The target is a DUF1934 domain-containing protein from Sporosarcina, possibly one domain of it: MGTQNSAVPVKIKLKSAIQHPGQETDVYELETEGTIVEKAGNRYLHYEEEQNRELIKTMIKLNPDDALVMRTGAIRMRLPLELNGRRTGTYANGPLAMDLLVVTKALSVKNEQTTGEFHVHYDMHSEQSLLGTYQLTIHYAEGTL

The starting design is a 75-residue minibinder: MPREPREGEPYIPETLYLPDPETGEMEAYPWPLYPDDPEDIRLRRYLIRYAKRQMKGAGPENRVLLRALLERLEQ

Backbone model:
């Protein structure tokens, strides 16, 4: 048991697109550094970003059938992503909170020796209303010389 | 911050102490929020102000979620 998880540094290129009903698609891109951790047979991608000058930490369980996106810090979010499934997620921001329904339409994890790609396409609902459609693509590569 | 009770849970009113988003001063609010109760109007207004403040500088994902909350608060 006694080995700590080794964090492998990675370079990350992220592109996300979100479509709110009746509005144009918002595209967000981020290039940053993060880590991949293996734990109990799973791989987890970790990275950070700022919104409103506040830190948000993201962890992604890189599983092609049942992924998980968790955000902590300025917001708290849990998005279980089950390919072709419906799962309950959560969102919180200070005193604000709501439950989410996450309907995952595409999910893939592609790995090569030192690089990988995570892709997910899902709809977010709350109280039977579609809030938006989200696509996230992340390319990650081990930081090397 | 207390969450809303789930179906079947005991429902116990309490007082929330929340900082004003602009000044930081702590103020007391009733919980839970009851529609059309004059004493609960201040909490609804607080939550609306909080959501609007958080919308500034929010990323697209966060903005969508905050907008949904704001619409429910303002109905």
């Amino acid at each position: 048991m006694g080995t700590q998880n080794s964090a492998v540094p990675v370079k990350i290129k992220l592109k996300s697109a979100i479509q709110h009903p009746g509005q144009e698609t918002d595209v967000y891109e981020l290039e940053t550094e993060g880590t991949i951790v293996e734990k109990a047979g799973n791989r987890y991608l970790h990275y950070e970003e700022e919104q409103n000058r506040e830190l948000i930490k993201t962890m992604i369980k890189l599983n092609p059938d049942d992924a998980l996106v968790m955000r902590t810090g300025a917001i708290r979010m849990r998005l279980p992503l089950e390919l072709n499934g419906r799962r309950t997620g959560t969102y919180a921001n200070g005193p604000l909170a709501m439950d989410l329904l996450v309907v995952t339409k595409a999910l893939s994890v592609k790995n090569e020796q030192t690089t990988g790609e995570f892709h997910v396409h899902y709809d977010m609902h709350s109280e039977q209303s579609l809030l938006g459609t989200y696509q996230l693509t992340i390319h990650y590569a081990e930081g090397t010389l | 911050m207390p969450r809303e009770p789930r179906e079947g849970e005991p429902y116990i009113p309490e007082t929330l102490y929340l900082p004003d988003p602009e000044t930081g001063e702590m103020e007391a609010y009733p919980w839970p929020l009851y529609p059309d109760d004059p004493e609960d109007i201040r909490l609804r207004r607080y939550l609306i102000r909080y959501a609007k403040r958080q919308m500034k500088g929010a990323g697209p994902e966060n903005r969508v979620l905050l907008r949904a909350l704001l619409e429910r608060l303002e109905q």

The site spans several target strands and loops. The binder's first helix meets the target stretch from Asn93 to Leu96, while its second covers target Tyr91, Met98 and Leu131, with charged residues nearby. All structures and binding effects here are model predictions, and experiments might show otherwise.

## Mutant 1

Glutamine goes in place of Met1, which touches target Pro95, and proline in place of Glu61, which forms a salt bridge with target Arg71. Binding is predicted to be much weaker. Gln1 makes no lasting contact, and Pro61 meets target Ile18, Tyr28 and Tyr134 but cannot pair with the arginine, a likely cost.

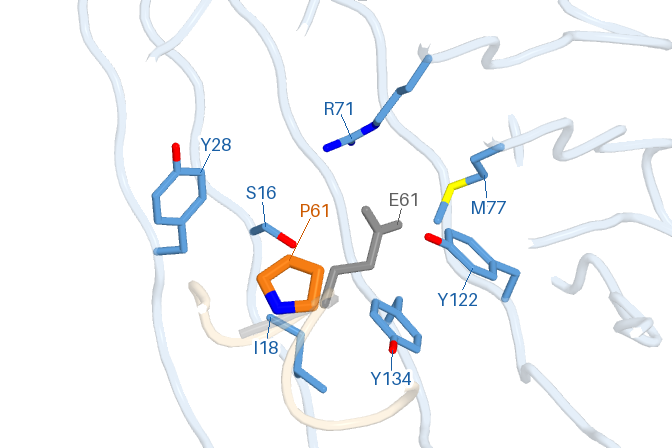
Proline in place of Glu61 near target Arg71 and Tyr134, with the old side chain gray, the new orange and target residues blue. Only one of the repeated predictions is pictured each time, with dashes for its possible hydrogen bonds; the text follows the consensus of the predictions, so the two can differ.

## Mutant 2

This mutant has threonine in place of Leu66, which grazes target Tyr91, Asn93 and Leu96, and asparagine in place of Arg72, which bonds to target Ser126 and Glu127. The pair is predicted to be harmful. Thr66 hydrogen-bonds to target Tyr91, but the short, neutral Asn72 loses the arginine's contacts, which probably matters more.

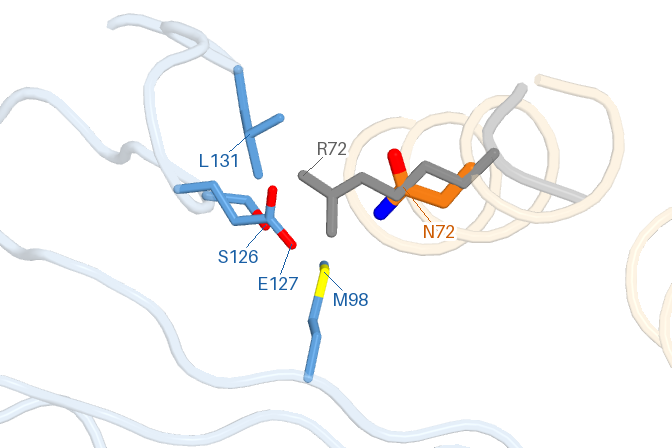
Asparagine in place of Arg72, with target Ser126 and Glu127.

## Mutant 3

Glutamate stands in place of Pro5, off the interface, and phenylalanine in place of Val64, which rests on target Leu131. These changes are expected to reduce affinity. Glu5 stays clear of the target, while Phe64 additionally reaches target Ile18, His20 and Gly132. The contacts do not explain the loss, though the ring may be too bulky.

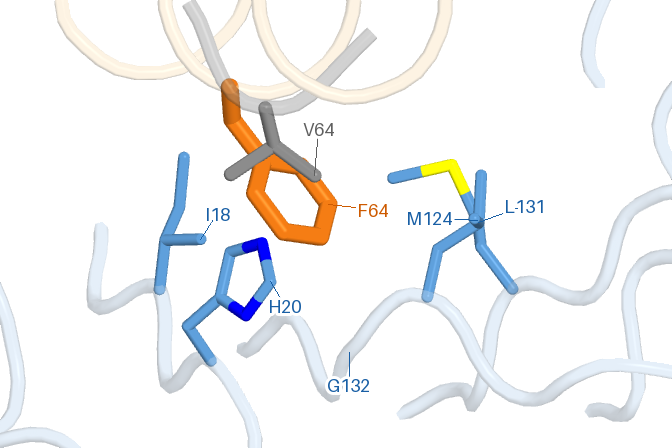
Phenylalanine in place of Val64, with target Ile18, His20 and Leu131.

## Mutant 4

Alanine goes in place of Leu65, which nestles among target Tyr91, Met98, Leu100 and Met124, and tyrosine in place of the lightly engaged Leu66. The combination is predicted to be very damaging. No reliable binding arrangement emerges; alanine may leave the hydrophobic patch unfilled, or tyrosine may crowd it.

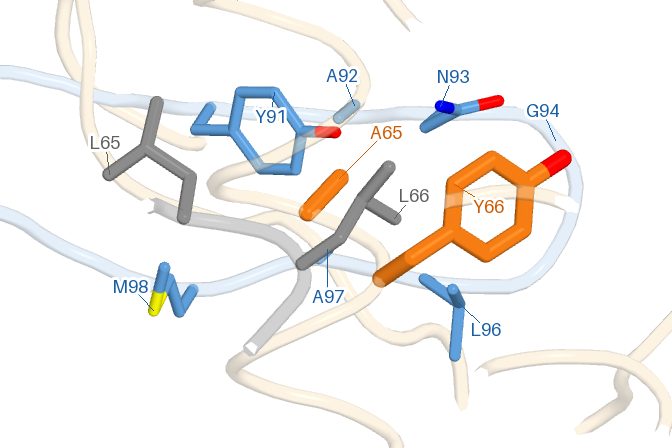
Alanine and tyrosine in place of Leu65 and Leu66, overlaid on the earlier pose near target Tyr91 and Met98.

## Mutant 5

Here leucine is in place of Pro60, which lies against target Asp26 and Tyr28, and histidine in place of Leu66, at the interface's margin. The mutant is predicted to bind far more weakly. Its placement is uncertain, perhaps because proline helps start the second helix, although histidine could also be responsible.

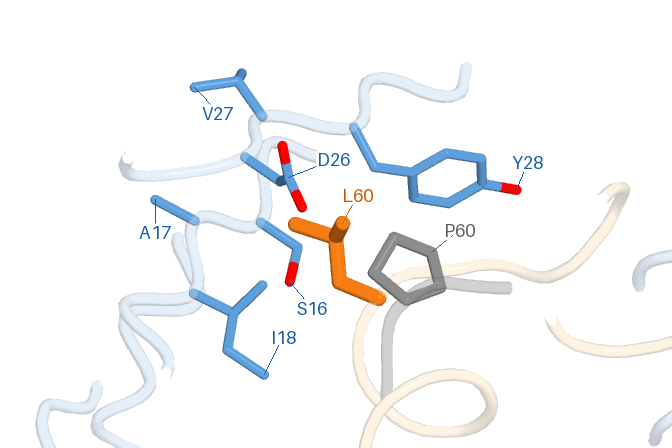
Leucine in place of Pro60, with target Asp26 and Tyr28.

## Mutant 6

The changes are alanine in place of Glu27, which has no stable target contact, and glutamate in place of Gln54, which hydrogen-bonds to target Asn93. A large drop in affinity is expected. The binder finds no convincing position, possibly because the new charge is unwelcome near target Glu54.

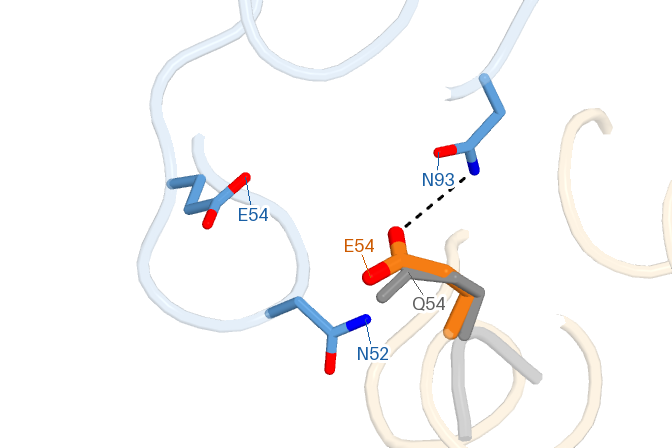
Glutamate in place of Gln54, with target Asn52, Glu54 and Asn93.

## Mutant 7

Tryptophan goes in place of Tyr50, which hydrogen-bonds to target Asn93 and covers the following turn, and isoleucine in place of Asn62, which bonds to target Gln51 and Tyr91. Together they are predicted to be severely harmful. The complex cannot be modelled with confidence, plausibly because both changes remove hydrogen-bonding groups suited to these partners.

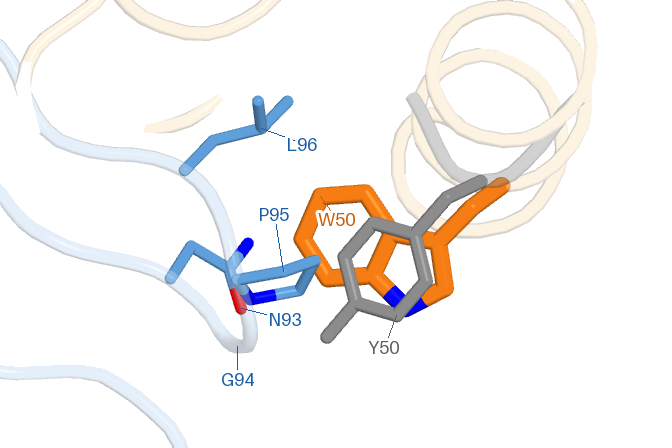
Tryptophan in place of Tyr50, with target Asn93 to Leu96.

## Mutant 8

This mutant carries aspartate in place of Gly57, whose backbone bonds to target Asn52, and threonine in place of Arg63, the salt-bridge partner of target Asp26. The changes are predicted to be tolerated, with affinity about level. Asp57 keeps a backbone bond to target Asn52 and binder Gln54 adds another. Thr63 loses the bridge, which therefore seems dispensable.

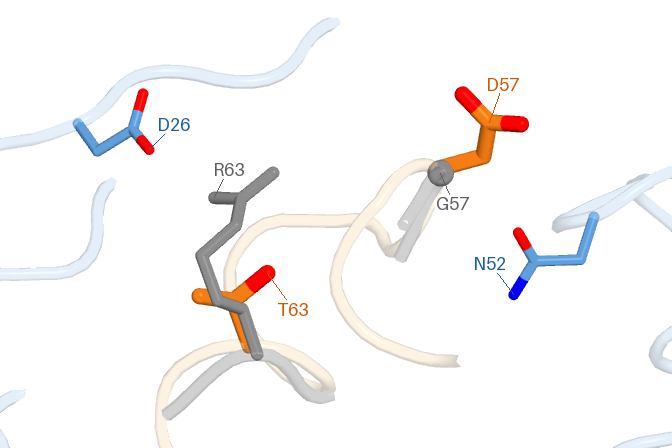
Aspartate and threonine in place of Gly57 and Arg63, with target Asn52 and Asp26.

## Mutant 9

Leucine is in place of Tyr50, which spans target Asn93 to Leu96, and tyrosine in place of Gly57, beside target Asn52. Weaker binding is predicted. Tyr57 retains a backbone bond, but Leu50 only brushes target Pro95, the binder shifts, and its Gly59 releases target Gln51. Losing the ring and hydroxyl at 50 is a likely cause.

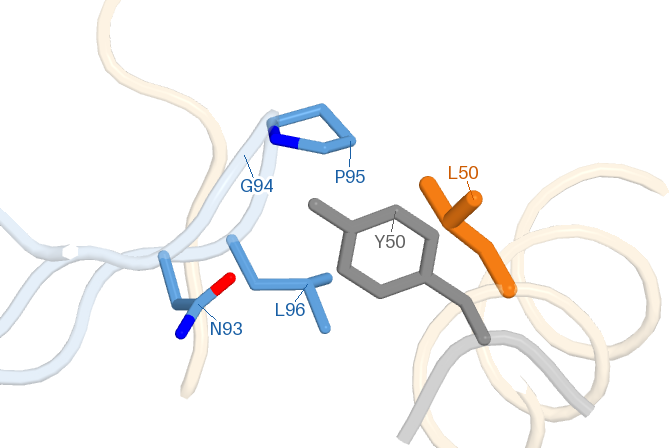
Leucine in place of Tyr50, with target Asn93 and Pro95.

## Mutant 10

Methionine goes in place of Gln54, next to target Asn93, and arginine in place of Glu61, opposite target Arg71. This is expected to reduce affinity sharply. Met54 hardly reaches its neighbor, and Arg61, despite bonding to target Ser16, brings positive charge close to target Arg71. Repulsion may explain why the binder moves and sheds contacts with target Gln51, Tyr28 and Asp26.

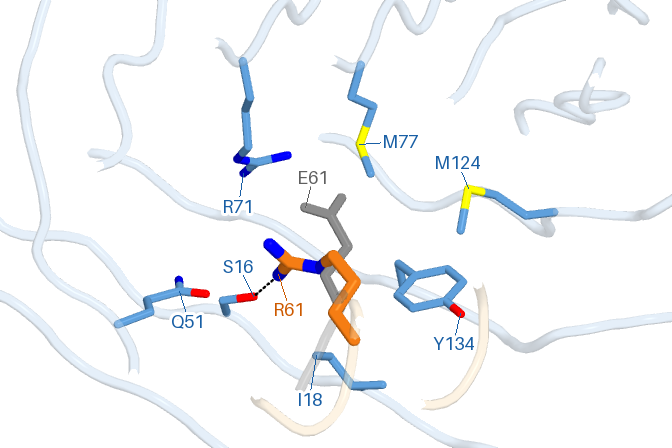
Arginine in place of Glu61, with target Ser16, Arg71 and Tyr134.

## Mutant 11

Lysine appears in place of both Leu47, which leans on target Pro95 and Leu96, and Leu66, which skims target Leu96. The result is predicted to be highly damaging. No dependable pose is found, and charges probably suit this nonpolar surface poorly.

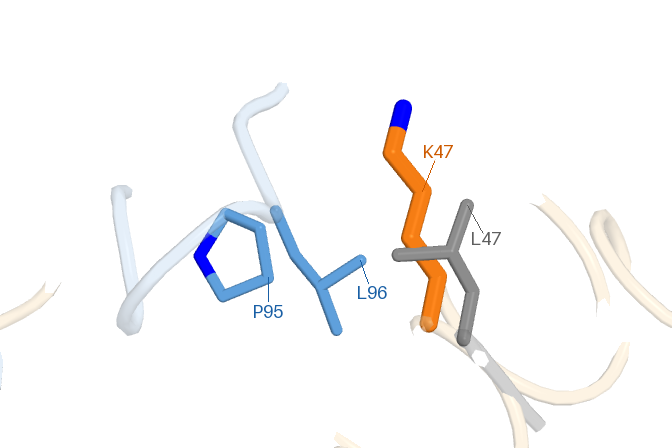
Lysine in place of Leu47, with target Pro95 and Leu96.

## Mutant 12

Glutamine in place of Met1 accompanies glutamate in place of Tyr50; both original residues touch target Pro95. Affinity is expected to fall steeply. Gln1 is disengaged, and Glu50 touches target Pro95 and Leu96 without bonding to Asn93. A carboxylate seems a poor substitute for the ring.

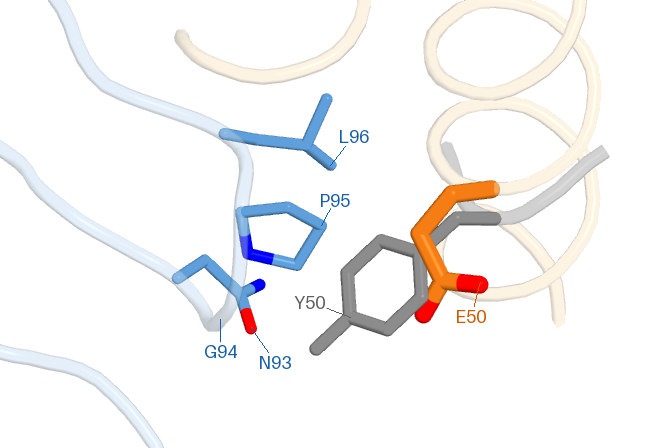
Glutamate in place of Tyr50, with target Asn93, Pro95 and Leu96.

## Mutant 13

Methionine goes in place of Glu14, which has no lasting target contact, and lysine in place of Leu69, which sits against target Tyr91, Leu96 and Met98. The pair is predicted to be helpful and becomes the working design. Met14 grazes target Leu96, and Lys69 bonds to the backbone of target Ala97. Binder Thr15 now pairs backbones with that alanine, and binder Tyr17 bonds to target Arg76. Recruiting this first strand probably drives the gain, though neither change can be credited alone.

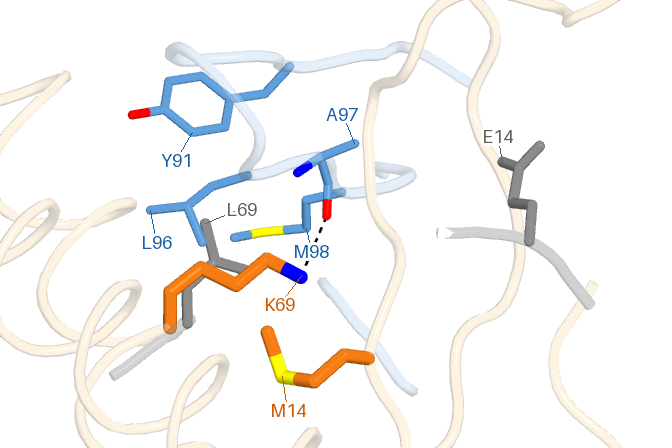
Methionine and lysine in place of Glu14 and Leu69, with target Leu96, Ala97 and Met98.

## Mutant 14

Leucine goes in place of Val64, now touching target His20 and Leu131, and in place of Lys69, which contacts target Ala97 and Met98. This mutant is predicted to bind much more tightly and becomes the working design, retaining Met14. Leu64 keeps valine's partners, Leu69 again meets target Tyr91, Leu96 and Met98, and binder Glu61 gains a bond to target Tyr122. Fuller hydrophobic packing alongside the engaged strand is a plausible reason.

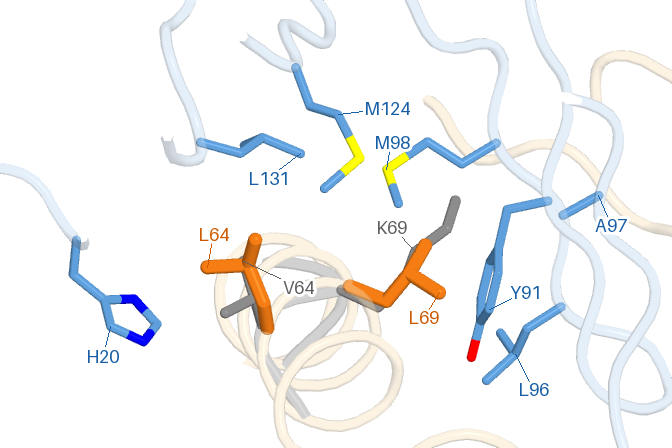
Leucines in place of Val64 and Lys69, with target His20, Leu131, Tyr91 and Met98.

## Mutant 15

Arginine is in place of Tyr17, which bonds to target Arg76 and the backbone of target Pro95, and asparagine in place of Pro30, off the interface. The changes are predicted to be harmless, with no clear gain. Arg17 sits near the like-charged target Arg76 but preserves the backbone bond, which may count for more.

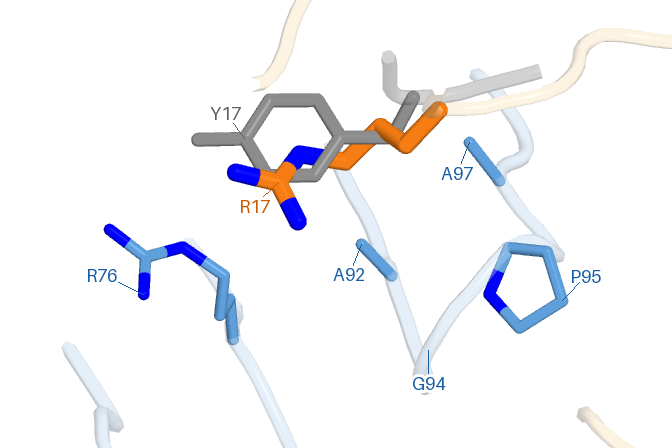
Arginine in place of Tyr17, with target Arg76 and Pro95.

## Mutant 16

Histidine stands in place of both Gln54, which touches target Asn93, and Arg63, which pairs with target Asp26. Predicted affinity is essentially unchanged. His54 makes a backbone bond to target Asn52, while His63 lets go of the target, again suggesting an optional salt bridge.

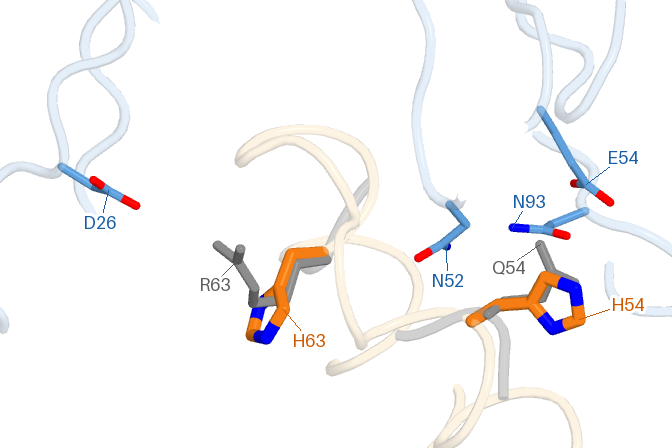
Histidines in place of Gln54 and Arg63, with target Asn52, Asn93 and Asp26.

## Mutant 17

Serine goes in place of Tyr17, which contacts target Arg76, Ala92 and Pro95, and valine in place of Leu73, which just reaches target Leu96. This is predicted to be tolerated, leaving binding much the same. Val73 loses contact, but Ser17 keeps hydrogen bonds to target Arg76 and Pro95, so the ring appears unnecessary.

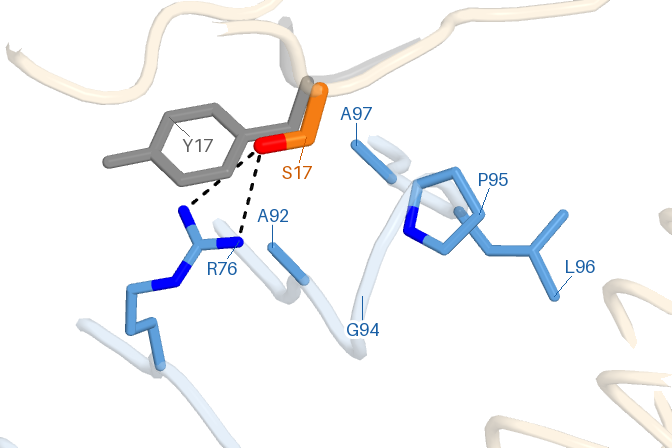
Serine in place of Tyr17, with target Arg76 and Pro95.

## Mutant 18

The changes are alanine in place of Leu16 and asparagine in place of Leu18, both lightly touching target Pro95. They are expected to reduce affinity. Neither new residue engages the target, and binder Thr15 and Tyr17 lose their backbone bonds to it, despite gains along the helices. The leucines may hold the strand in position.

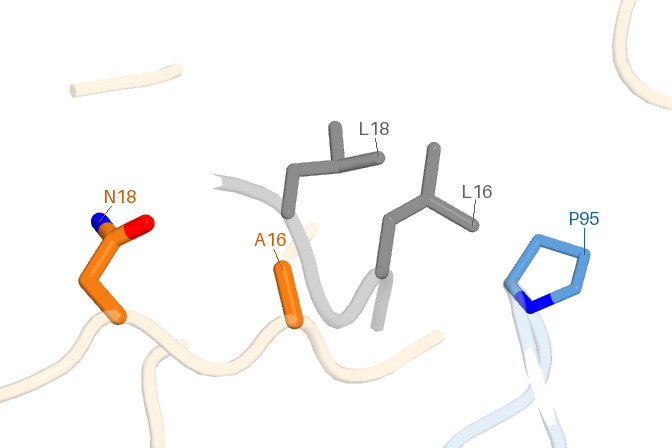
Alanine and asparagine in place of Leu16 and Leu18, with target Pro95.

## Mutant 19

Valine is in place of Gly59, whose backbone bonds to target Gln51, and tyrosine in place of Arg72, which contacts target Met98, Ser126 and Glu127. The mutant is predicted to bind far more weakly. Val59 keeps the bond and meets target Tyr28, but Tyr72 disengages and binder Glu61 loses target Tyr122. Arginine's absence probably contributes, though valine may also strain the loop.

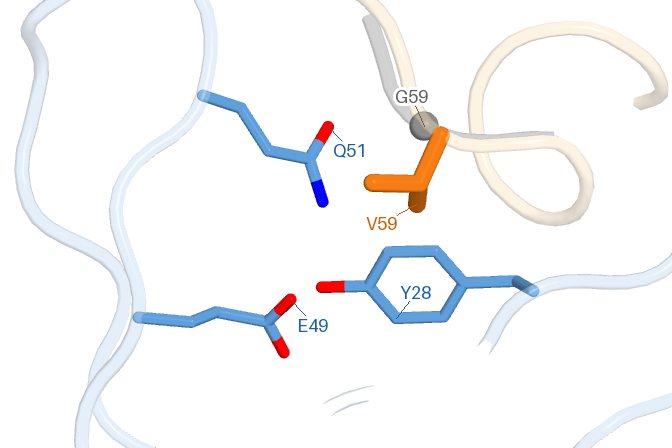
Valine in place of Gly59, with target Tyr28 and Gln51.

## What the predictions favor

The best design is mutant 14, with methionine in place of Glu14 and leucine in place of Val64, predicted to bind far more tightly than the start: MPREPREGEPYIPMTLYLPDPETGEMEAYPWPLYPDDPEDIRLRRYLIRYAKRQMKGAGPENRLLLRALLERLEQ

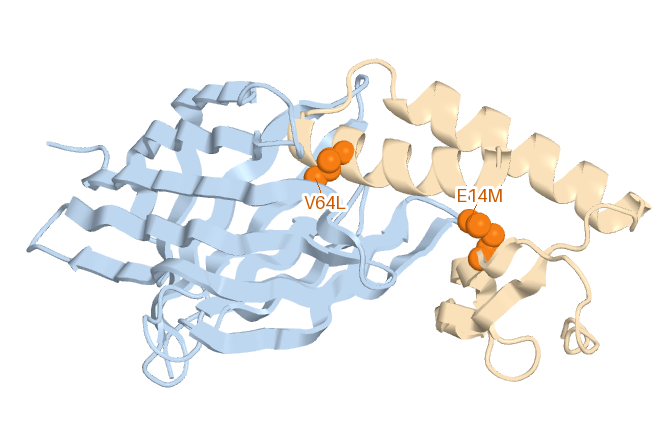
The final complex, with the target pale blue, the binder pale orange and side chains differing from the start as orange spheres.

Because changes came in pairs, individual preferences are inferred. The predictions favor leucines at binder positions 47, 64, 65 and 69, covering target Pro95, Leu96, Tyr91, Met98 and Leu131. Around them, they favor binder Tyr50 against target Asn93, Glu61 opposite target Arg71, Asn62 bonded to target Gln51 and Tyr91, and Arg72 beside target Ser126 and Glu127, with Gly59 and Pro60 leading into the second helix. They also favor backbone bonds from binder positions 15 and 17 to target Ala97 and Pro95, supported by Leu16 and Leu18.

Binder positions 17 and 63 appear permissive. Changes to avoid, on these predictions, include a bulky ring at 64, proline or positive charge at 61, negative charge at 50 or 54, lysine at 47, and polar or aromatic substitutes for Leu66.